# Fitting an antibody to an acidic and aromatic protein surface

A site that sets acidic helices beside aromatic loops poses a mixed chemical problem. Rings offer surface to bury, while carboxylates and exposed backbone need polar partners to replace the water they lose. Here the site belongs to a thioredoxin-like fold domain-containing protein from Eubacteriales, and the binder is an antibody Fv. Every structure and binding effect described is predicted by computation, not measured.

Target sequence: MKEILMMKLESCPYCHQALDMMEELKREQPEYKNIPVKMVNEDEDTELSESLDYWYVPTFYVDGKKLHEGVPTKEKIKKVFEGALKE

Starting Fv: VH: EVQLVQSGAEVKKPGSSVKVSCKASGGTFIKNPISWVRQAPGQGLEWMGGIFLLFGALNYAQKFQGRVTITADESTSTAYMELSSLRSEDTAVYYCARLDPELGFRTSWGQGTLVTVSS VL: NFMLTQPHSVSESPGKTVTISCTRSSGYILRKFLYWYQQRPGSAPTTVIYRGDKRPSGVPDRFSGSIDSSSNSASLTISGLKTEDEADYYCQSIRPNIAYAVFGGGTKLTVL

Predicted complex (target, then binder):
């Protein structure tokens, strides 16, 4: 299983919505609890943020590949978890 | 090619309201964030608020919270800014500005709308 | 909540180079969300730098933008100054997907 990188911003309500959806998904499918998630506020790690090709938050990367950018849905966040479970 | 055309100048009495329109052409309206910015005579640019329909985002500067209302009509590609309880210090040029993802996230400005608040 | 601070005015002679600073009070400046505008008297602002260091078509290459992470500031540099460069200049930080922006206080550039 692979690490998820989440780029976020504390003042962004969609980032908070994505976090809530992640917790809901973990309650529904316990195997998601084992997936490591690195959460980075974009304005607190500018070197990382400037190195990544994204415009909107929240944005999710797995193995350097962007799996989601923008308005979250539970369905889209589930696909991010499934992407991290793949070998 | 991208144009923002604002409604004409207005003269208002203190205590009244004004509603300024900003009609956008080009691009896909829902995908283009729009801001409202004002400038009183001899003063700097002051951000009032913004709207971004794709994200359902609406935000106001704290100074204007409670007096400003920003709306958009996708069917006419028009954004609106309404400022209530007008005072003489609200005399300013009001601009709309649009961020255009298809132009690499470059900003375009409307021509400005002069609102004069006088007794 | 943060502020962008610019000098109130700067001046320099034609042919010389001027740099206008824009310092963020809290959190870090991100190049992709930093913009510069020029405003001549009686006119709407126009974009001279977008996304920290990019020029729209029609803006001369003597205009450039940069970010200094150590001082948490952005700079607009105008080389080969011309009298038509005399204007007010504003920096702006945006965050589009939350419909939010902050302007600097503006800088009056005088070309003497």
């Amino acid at each position: 299983m692979k690490e998820i990188l989440m780029m976020k911003l504390e003042s962004c309500p969609y980032c908070h919505q994505a976090l809530d959806m992640m917790e809901e998904l973990k309650r529904e499918q316990p195997e998601y609890k084992n997936i490591p998630v690195k959460m980075v506020n974009e304005d607190e790690d500018t070197e990382l943020s400037e190195s990544l090709d994204y415009w909107y938050v929240p944005t999710f990367y797995v193995d350097g590949k962007k799996l989601h950018e923008g308005v979250p849905t539970k369905e889209k966040i589930k696909k991010v978890f499934e992407g991290a479970l793949k070998e | 090619e991208v144009q923002l055309v604002q409604s004409g100048a207005e003269v208002k009495k203190p205590g009244s309201s004004v509603k300024v329109s900003c009609k956008a052409s080009g691009g896909t309206f829902i995908k283009n964030p729009i801001s409202w910015v004002r400038q009183a005579p001899g003063q700097g640019l002051e951000w009032m608020g913004g709207i971004f329909l794709l994200f359902g985002a609406l935000n106001y500067a704290q100074k204007f919270q409670g007096r400003v209302t920003i709306t958009a009509d996708e069917s006419t590609s028009t954004a609106y800014m309404e400022l209530s309880s007008l005072r003489s210090e609200d005399t300013a040029v009001y601009y709309c500005a649009r961020l255009d993802p298809e132009l690499g996230f470059r900003t375009s400005w409307g021509q400005g709308t002069l609102v004069t608040v006088s007794s | 909540n943060f502020m962008l601070t610019q000098p109130h005015s700067v001046s320099e002679s034609p042919g010389k180079t001027v740099t206008i600073s824009c310092t963020r009070s809290s959190g870090y400046i991100l190049r992709k969300f930093l913009y510069w505008y020029q405003q001549r008297p009686g006119s709407a602002p126009t974009t001279v730098i977008y996304r920290g260091d990019k020029r729209p078509s029609g803006v001369p290459d003597r205009f450039s933008g940069s970010i200094d992470s150590s001082s948490n500031s952005a700079s607009l540099t105008i080389s080969g100054l011309k009298t038509e460069d005399e204007a007010d200049y504003y920096c702006q930080s945006i965050r589009p997907n939350i419909a939010y922006a902050v302007f600097g206080g503006g800088t009056k550039l005088t070309v003497l």

Numbering runs sequentially along each chain, without an antibody scheme. Binder residues are marked VH or VL, and unmarked residues belong to the target. Each step is compared with the parent sequence, the best design up to that point.

## Step 1: VH F52R/L54I

In CDR-H2, VH F52 rests against target Y56, and VH L54 grazes V71. The double substitution ranks far lower and is dropped. The variant cannot be placed reliably on the target, so its contacts are unknown. Trading a packed ring for a charge may be costly, but the two changes cannot be separated.

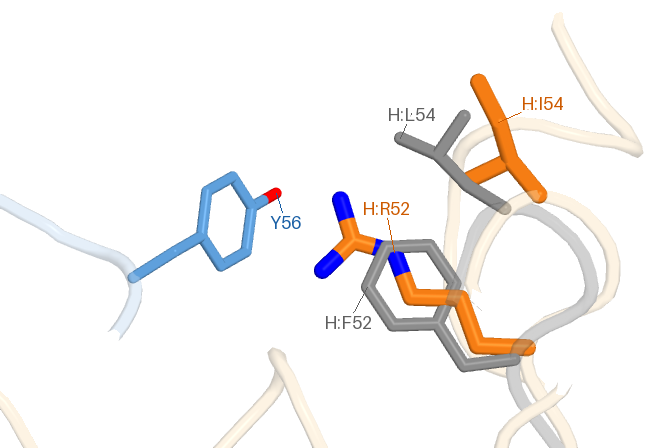
VH F52R/L54I laid onto the parent pose near Y56, with old side chains in gray, new ones in orange and the target in blue. Each close-up shows one of several predicted models, with close polar atoms joined by dashes; the text counts only contacts that most of the models share.

## Step 2: VH F105Y

VH F105 in CDR-H3 lies against target W55, and tyrosine adds a hydroxyl to its ring. Predicted binding is essentially unchanged, so phenylalanine stays. The new ring still meets W55, which probably explains the tolerance. Nearby, VL I94 gains contact with W55 and VL K32 loses it.

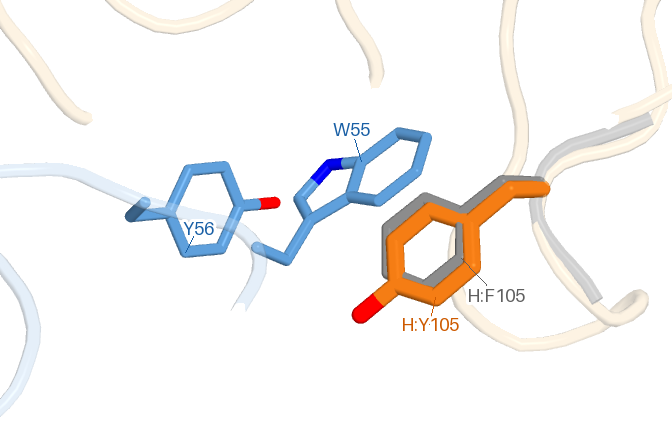
VH F105Y beside target W55 and Y56.

## Step 3: VL R31H

VL R31 in CDR-L1 holds E50 through a salt bridge and a hydrogen bond from its own backbone. Histidine ranks about level and is not adopted. It keeps the backbone bond, while its side chain touches and hydrogen-bonds to E50, suggesting that the salt bridge is replaceable.

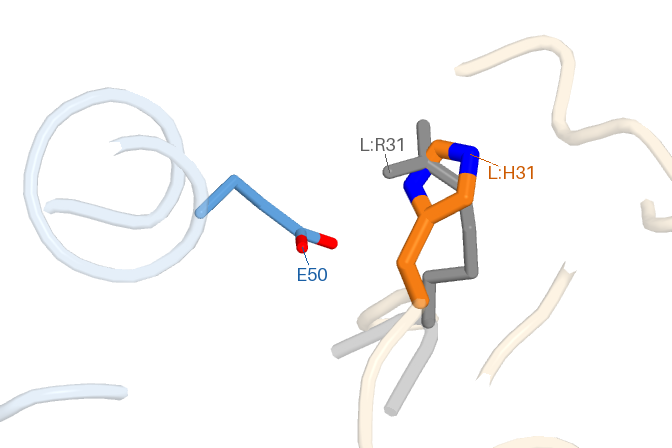
VL R31H next to target E50.

## Step 4: VH F55I/VL K32S

VH F55 nestles among Y14, Y56, G70 and V71, its backbone hydrogen-bonded to Y14. VL K32 bonds to the backbone of S49 and Y54 and leans on W55. The calculation strongly disfavors the pair, which is discarded. No dependable complex emerges. Both replacements are smaller and may fall short of their partners, though either could dominate the loss.

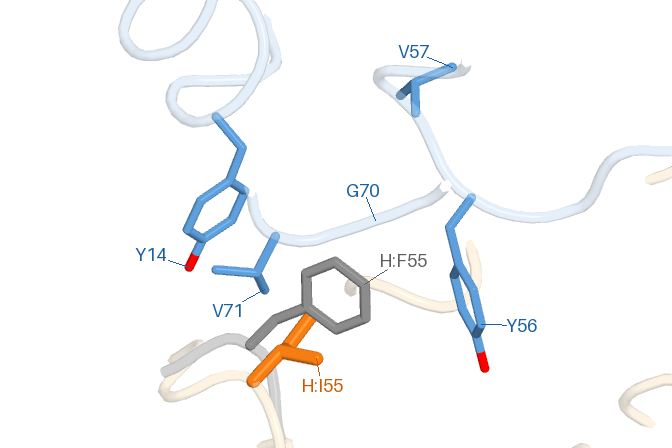
VH F55I laid onto the parent pose among target Y14, Y56, V57, G70 and V71.

## Step 5: VL L30N

VL L30 in CDR-L1 presses against E42, T46 and E50 on the helical side of the site. With asparagine, predicted binding is stronger, and this variant becomes the parent sequence.

VL N30 exchanges that packing for a hydrogen bond to S49. VL R31 also settles against E50, and VL K32 shifts its packing from W55 to Y54. An amide plausibly suits these acids and hydroxyls better than a hydrocarbon that covers them without offering hydrogen bonds.

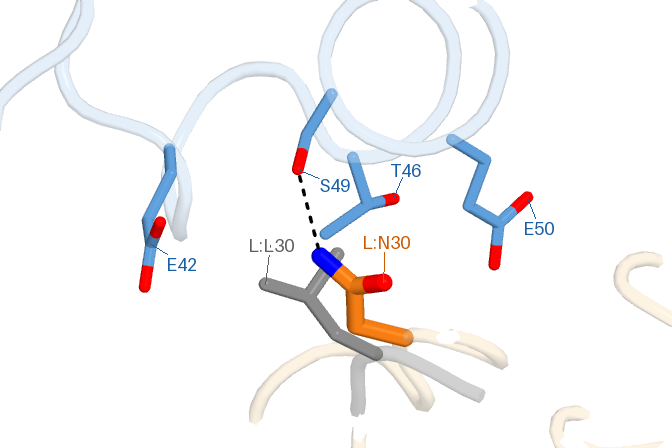
VL L30N with target E42, T46, S49 and E50.

## Step 6: VL N97Q/I98T

In CDR-L3, VL N97 contacts Y56 and V57 and hydrogen-bonds to the V57 backbone, while VL I98 lies against S11 and C12. The variant ranks higher, and both substitutions are carried forward.

VL Q97 makes the same contacts with a longer side chain, VL T98 only brushes L9 and S11, and VL K32 stops packing against Y54. These contacts do not explain the gain.

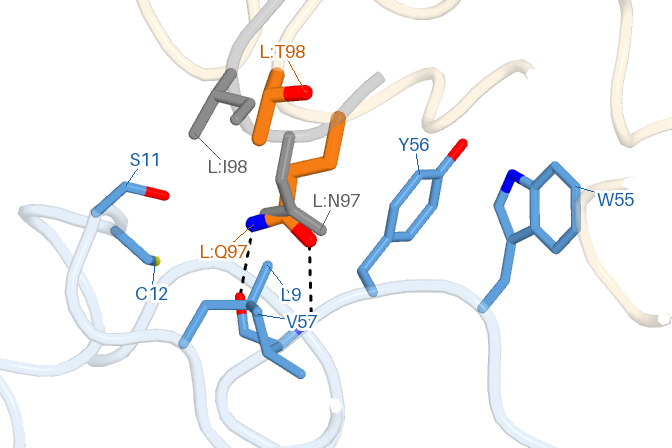
VL N97Q/I98T with target L9, S11, C12, Y56 and V57.

## Step 7: VL F33Y

The ring of VL F33 in CDR-L1 sits against W55. Adding a hydroxyl leaves the ranking about where it was, and the parent sequence stands. VL Y33 keeps W55 and reaches E42 with a hydrogen bond. Among other shifts, VL R95 gains a salt bridge to D43 but loses its bond to the W55 backbone, so gains and losses may cancel.

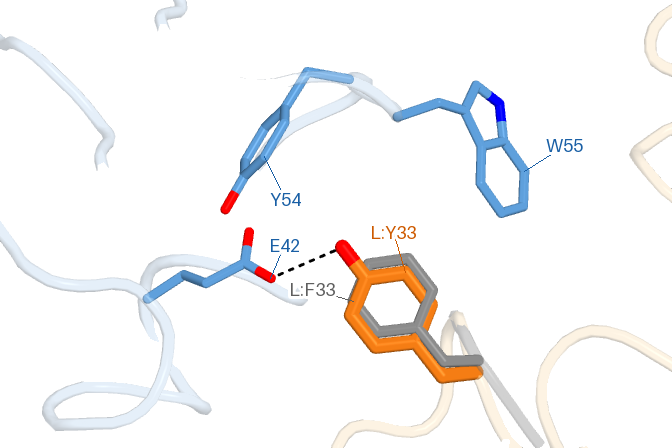
VL F33Y near target E42, Y54 and W55.

## Step 8: VL Y28N/T98I

VL Y28 in CDR-L1 rests on T46, and VL T98, which here reverts to isoleucine, skims L9 and S11. The calculation shows no real preference, so neither change is kept. VL N28 still touches T46, and VL I98 meets L9. Unless the effects offset each other, both positions are tolerant, which hints that glutamine matters more than threonine in step 6.

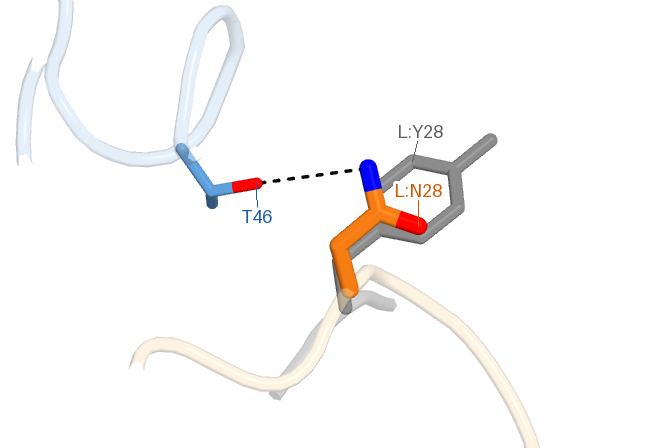
VL Y28N beside target T46.

## Step 9: VL P96V

VL P96 in CDR-L3 makes only glancing contact with W55. Valine gives similar predicted binding, and proline remains. The branched side chain fits more fully against W55, but that benefit may be small, or balanced by the loss of proline's restraint on the loop.

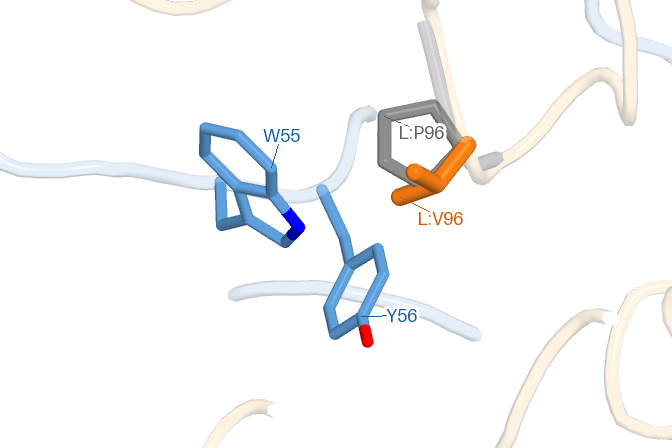
VL P96V with target W55 and Y56.

## Step 10: VH L99I/VL K32F

VH L99 in CDR-H3 touches W55, and VL K32 now hydrogen-bonds to the backbone of S49, L52 and Y54. Predicted binding is far weaker with these substitutions, and both are set aside. The modelled placement is too uncertain to read. Phenylalanine cannot donate hydrogen bonds to backbone carbonyls as lysine does, a likely cost, although VH L99I may contribute.

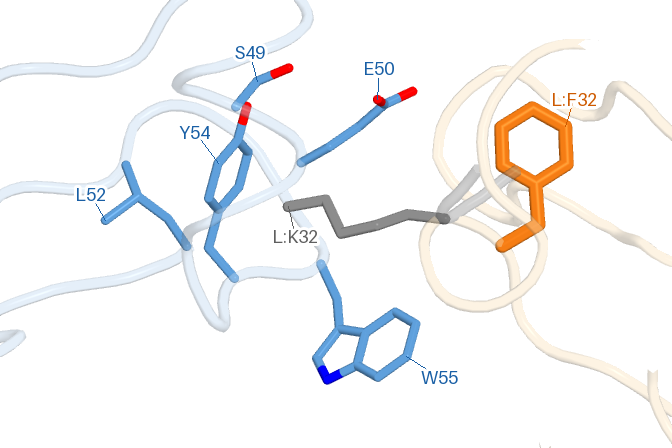
VL K32F with target S49, E50, L52, Y54 and W55.

## Step 11: VH F55R

VH F55 in CDR-H2 covers the patch formed by Y14, Y56, G70 and V71. Arginine ranks far lower, so the ring is retained. Of those partners, VH R55 keeps only Y56. This single substitution isolates the position, and it suggests that a flexible, charged chain is a poor match for the largely nonpolar patch.

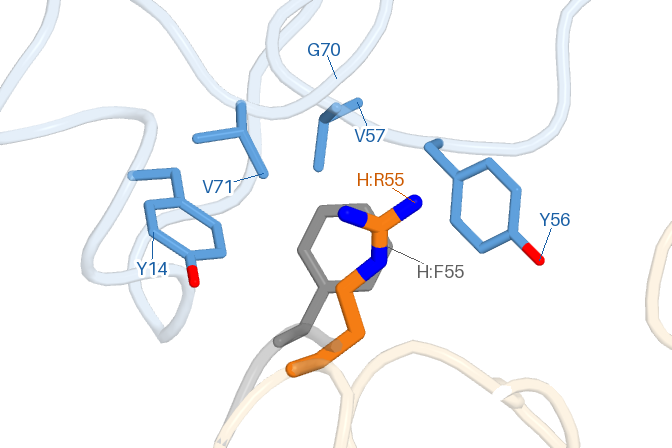
VH F55R among target Y14, Y56, V57, G70 and V71.

## Step 12: VL N30L/K32R/K54E/Q97N

VL N30 bonds to S49, VL K32 to the backbone of S49, L52 and Y54, and VL Q97 to that of V57. VL K54 has no lasting target contact. The combination is heavily disfavored by the calculation and goes no further.

VL L30 returns to its old packing without the S49 bond. VL R32 bonds to S49 and Y54 but misses L52, VL N97 preserves the contacts of glutamine, and VL E54 stays clear of the target. Undoing earlier accepted substitutions probably contributes, and the broad arginine head may fit less well than lysine.

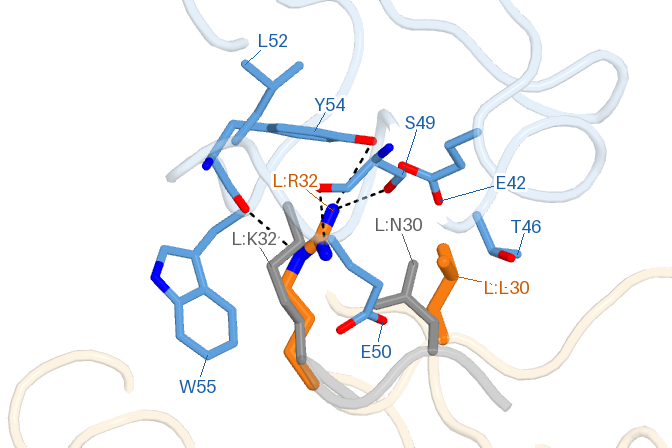
VL N30L/K32R with target E42, T46, S49, E50, L52 and Y54.

## Step 13: VH L99I/VL F33M/Y35K/Q97I

VH L99 and VL F33 flank W55, which VL Y35 touches lightly. VL Q97 lies along Y56 and V57, bonded to the latter's backbone. This set ranks far below the parent sequence and is abandoned, with no trustworthy structure to inspect. Isoleucine lacks the hydrogen-bonding amide, and the surroundings of W55 lose rings and gain a charge. Any of these could be responsible.

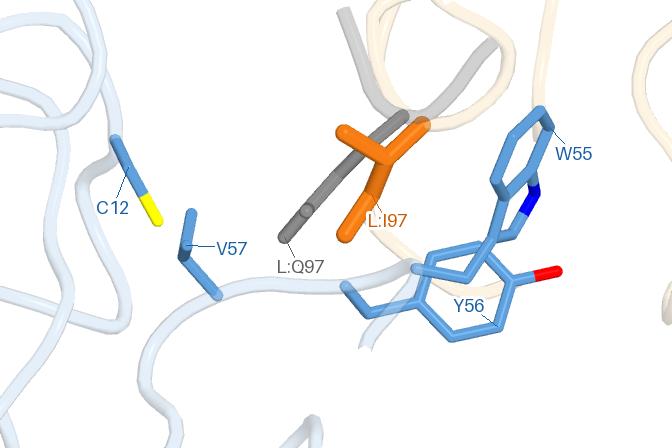
VL Q97I laid onto the parent pose near target C12, W55, Y56 and V57.

## Step 14: VL Y28H/K32V

VL Y28 contacts T46, while VL K32 reaches the backbone of S49, L52 and Y54. Much weaker predicted binding rules the pair out. VL H28 maintains the T46 contact, but VL V32 merely rests on E50, with the backbone bonds gone. Since VL position 28 appears tolerant in step 8, losing lysine is the likelier cause.

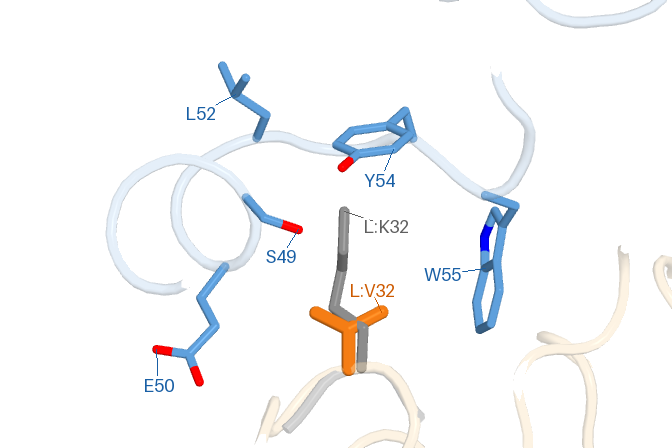
VL K32V with target S49, E50, L52, Y54 and W55.

## Step 15: VL Q97E

VL Q97 packs along Y56 and V57 and bonds to the V57 backbone. Glutamate, of nearly identical shape, ranks far lower and is rejected. VL E97 still touches V57 but loses the hydrogen bond and the Y56 contact, and VL R95 releases the W55 backbone. A carboxylate cannot donate a hydrogen bond, and its charge is probably unwelcome near an acidic surface.

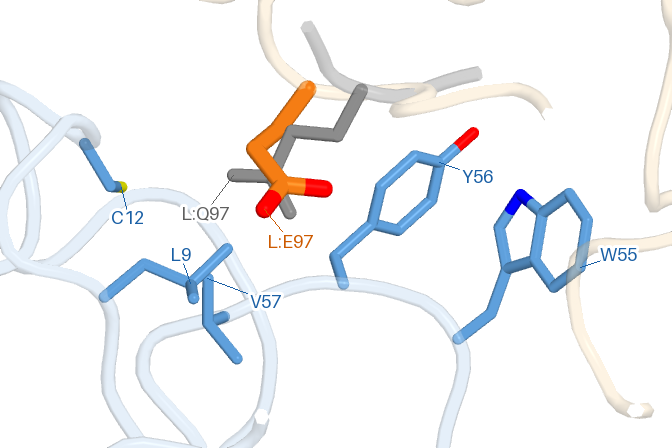
VL Q97E among target L9, C12, W55, Y56 and V57.

## Step 16: VL R51F

VL R51 in CDR-L2 forms a salt bridge with D53 and lies against W55. Predicted binding hardly moves with phenylalanine, so arginine stays. The ring preserves the W55 contact without the salt bridge, implying that the charge pair adds little or that aromatic packing compensates.

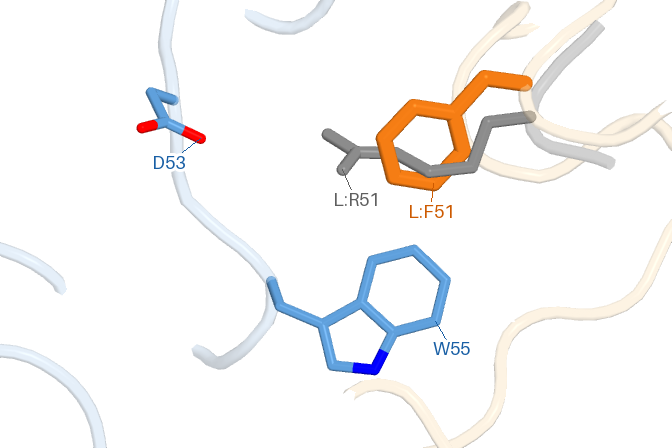
VL R51F beside target D53 and W55.

## Step 17: VL N30T/Q97V

The amides of VL N30 and VL Q97 bond to S49 and the V57 backbone, respectively. The calculation disfavors their joint replacement by a wide margin, and both are retained. VL T30 touches T46 and E50, and VL V97 touches Y56, but neither hydrogen bond survives. VL K32 also loses its bond to Y54. New contacts from CDR-H2 apparently cannot repay these polar losses.

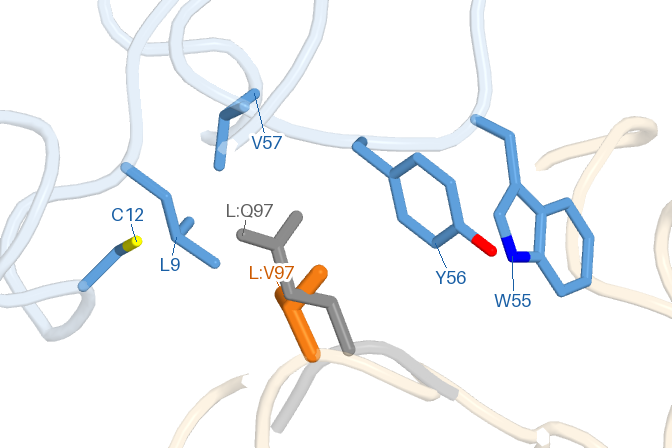
VL Q97V among target L9, C12, W55, Y56 and V57.

## Step 18: VH L58I/G104E/VL F33Y/A99M

Of these positions, only VL F33 contacts the target consistently, at W55. The combination ranks higher and becomes the parent sequence.

VL Y33 again bonds to E42, and this time VL R95 keeps its bond to the W55 backbone. VH E104 grazes W55, while VH I58 and VL M99 make no persistent contact. Elsewhere, VH F55 regains its backbone bond to Y14 but leaves G70, and other packing shifts. Because VL F33Y alone is neutral in step 7, the other substitutions seem to contribute, perhaps by shaping the loops, but none can be credited individually.

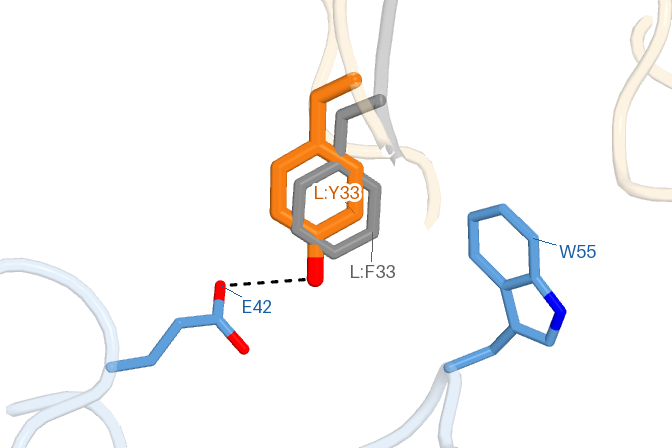
VL F33Y with target E42 and W55.

## What the predictions favor at this site

The design from step 18 is the best overall. It carries VH L58I/G104E and VL L30N/F33Y/N97Q/I98T/A99M, ranks far above the start, and has a confidently predicted interface.

Final Fv: VH: EVQLVQSGAEVKKPGSSVKVSCKASGGTFIKNPISWVRQAPGQGLEWMGGIFLLFGAINYAQKFQGRVTITADESTSTAYMELSSLRSEDTAVYYCARLDPELEFRTSWGQGTLVTVSS VL: NFMLTQPHSVSESPGKTVTISCTRSSGYINRKYLYWYQQRPGSAPTTVIYRGDKRPSGVPDRFSGSIDSSSNSASLTISGLKTEDEADYYCQSIRPQTMYAVFGGGTKLTVL

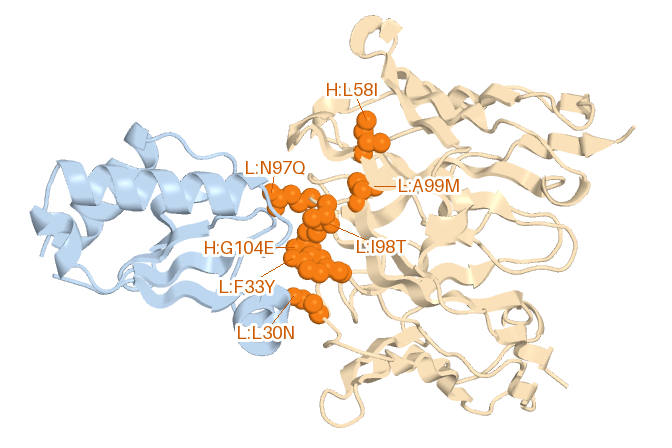
The final complex, with the target in pale blue, the binder in pale orange and side chains that differ from the start as orange spheres.

On the target's loops, the predictions favor aromatic packing. VH F55 covers Y14, Y56 and V71, VH F52 meets Y56, and VH F105 and VL Y33 flank W55. Phenylalanine and tyrosine both serve at the last two positions, whereas arginine in place of VH F55 is strongly disfavored.

Exposed target backbone calls for well-placed hydrogen-bonding groups: lysine at VL 32 for S49 and Y54, and a neutral amide at VL 97 for V57. Every variant replacing that lysine ranks far lower, though each also carries other changes. At VL 97, glutamate is disfavored on its own, and branched hydrocarbons are disfavored in the combinations tried. VL R95 links the W55 backbone with E42, but is never varied.

Against the acidic helices, asparagine at VL 30 is favored over leucine. VL positions 31, 51 and 96, and probably 28 and 98, allow more freedom, even at the cost of a salt bridge. Overall, the predictions favor keeping rings on the aromatic loops and donors on the backbone, and avoiding a charge at VH 55, an acid at VL 97, or nonpolar packing in place of the hydrogen bonds at VL 30, 32 and 97.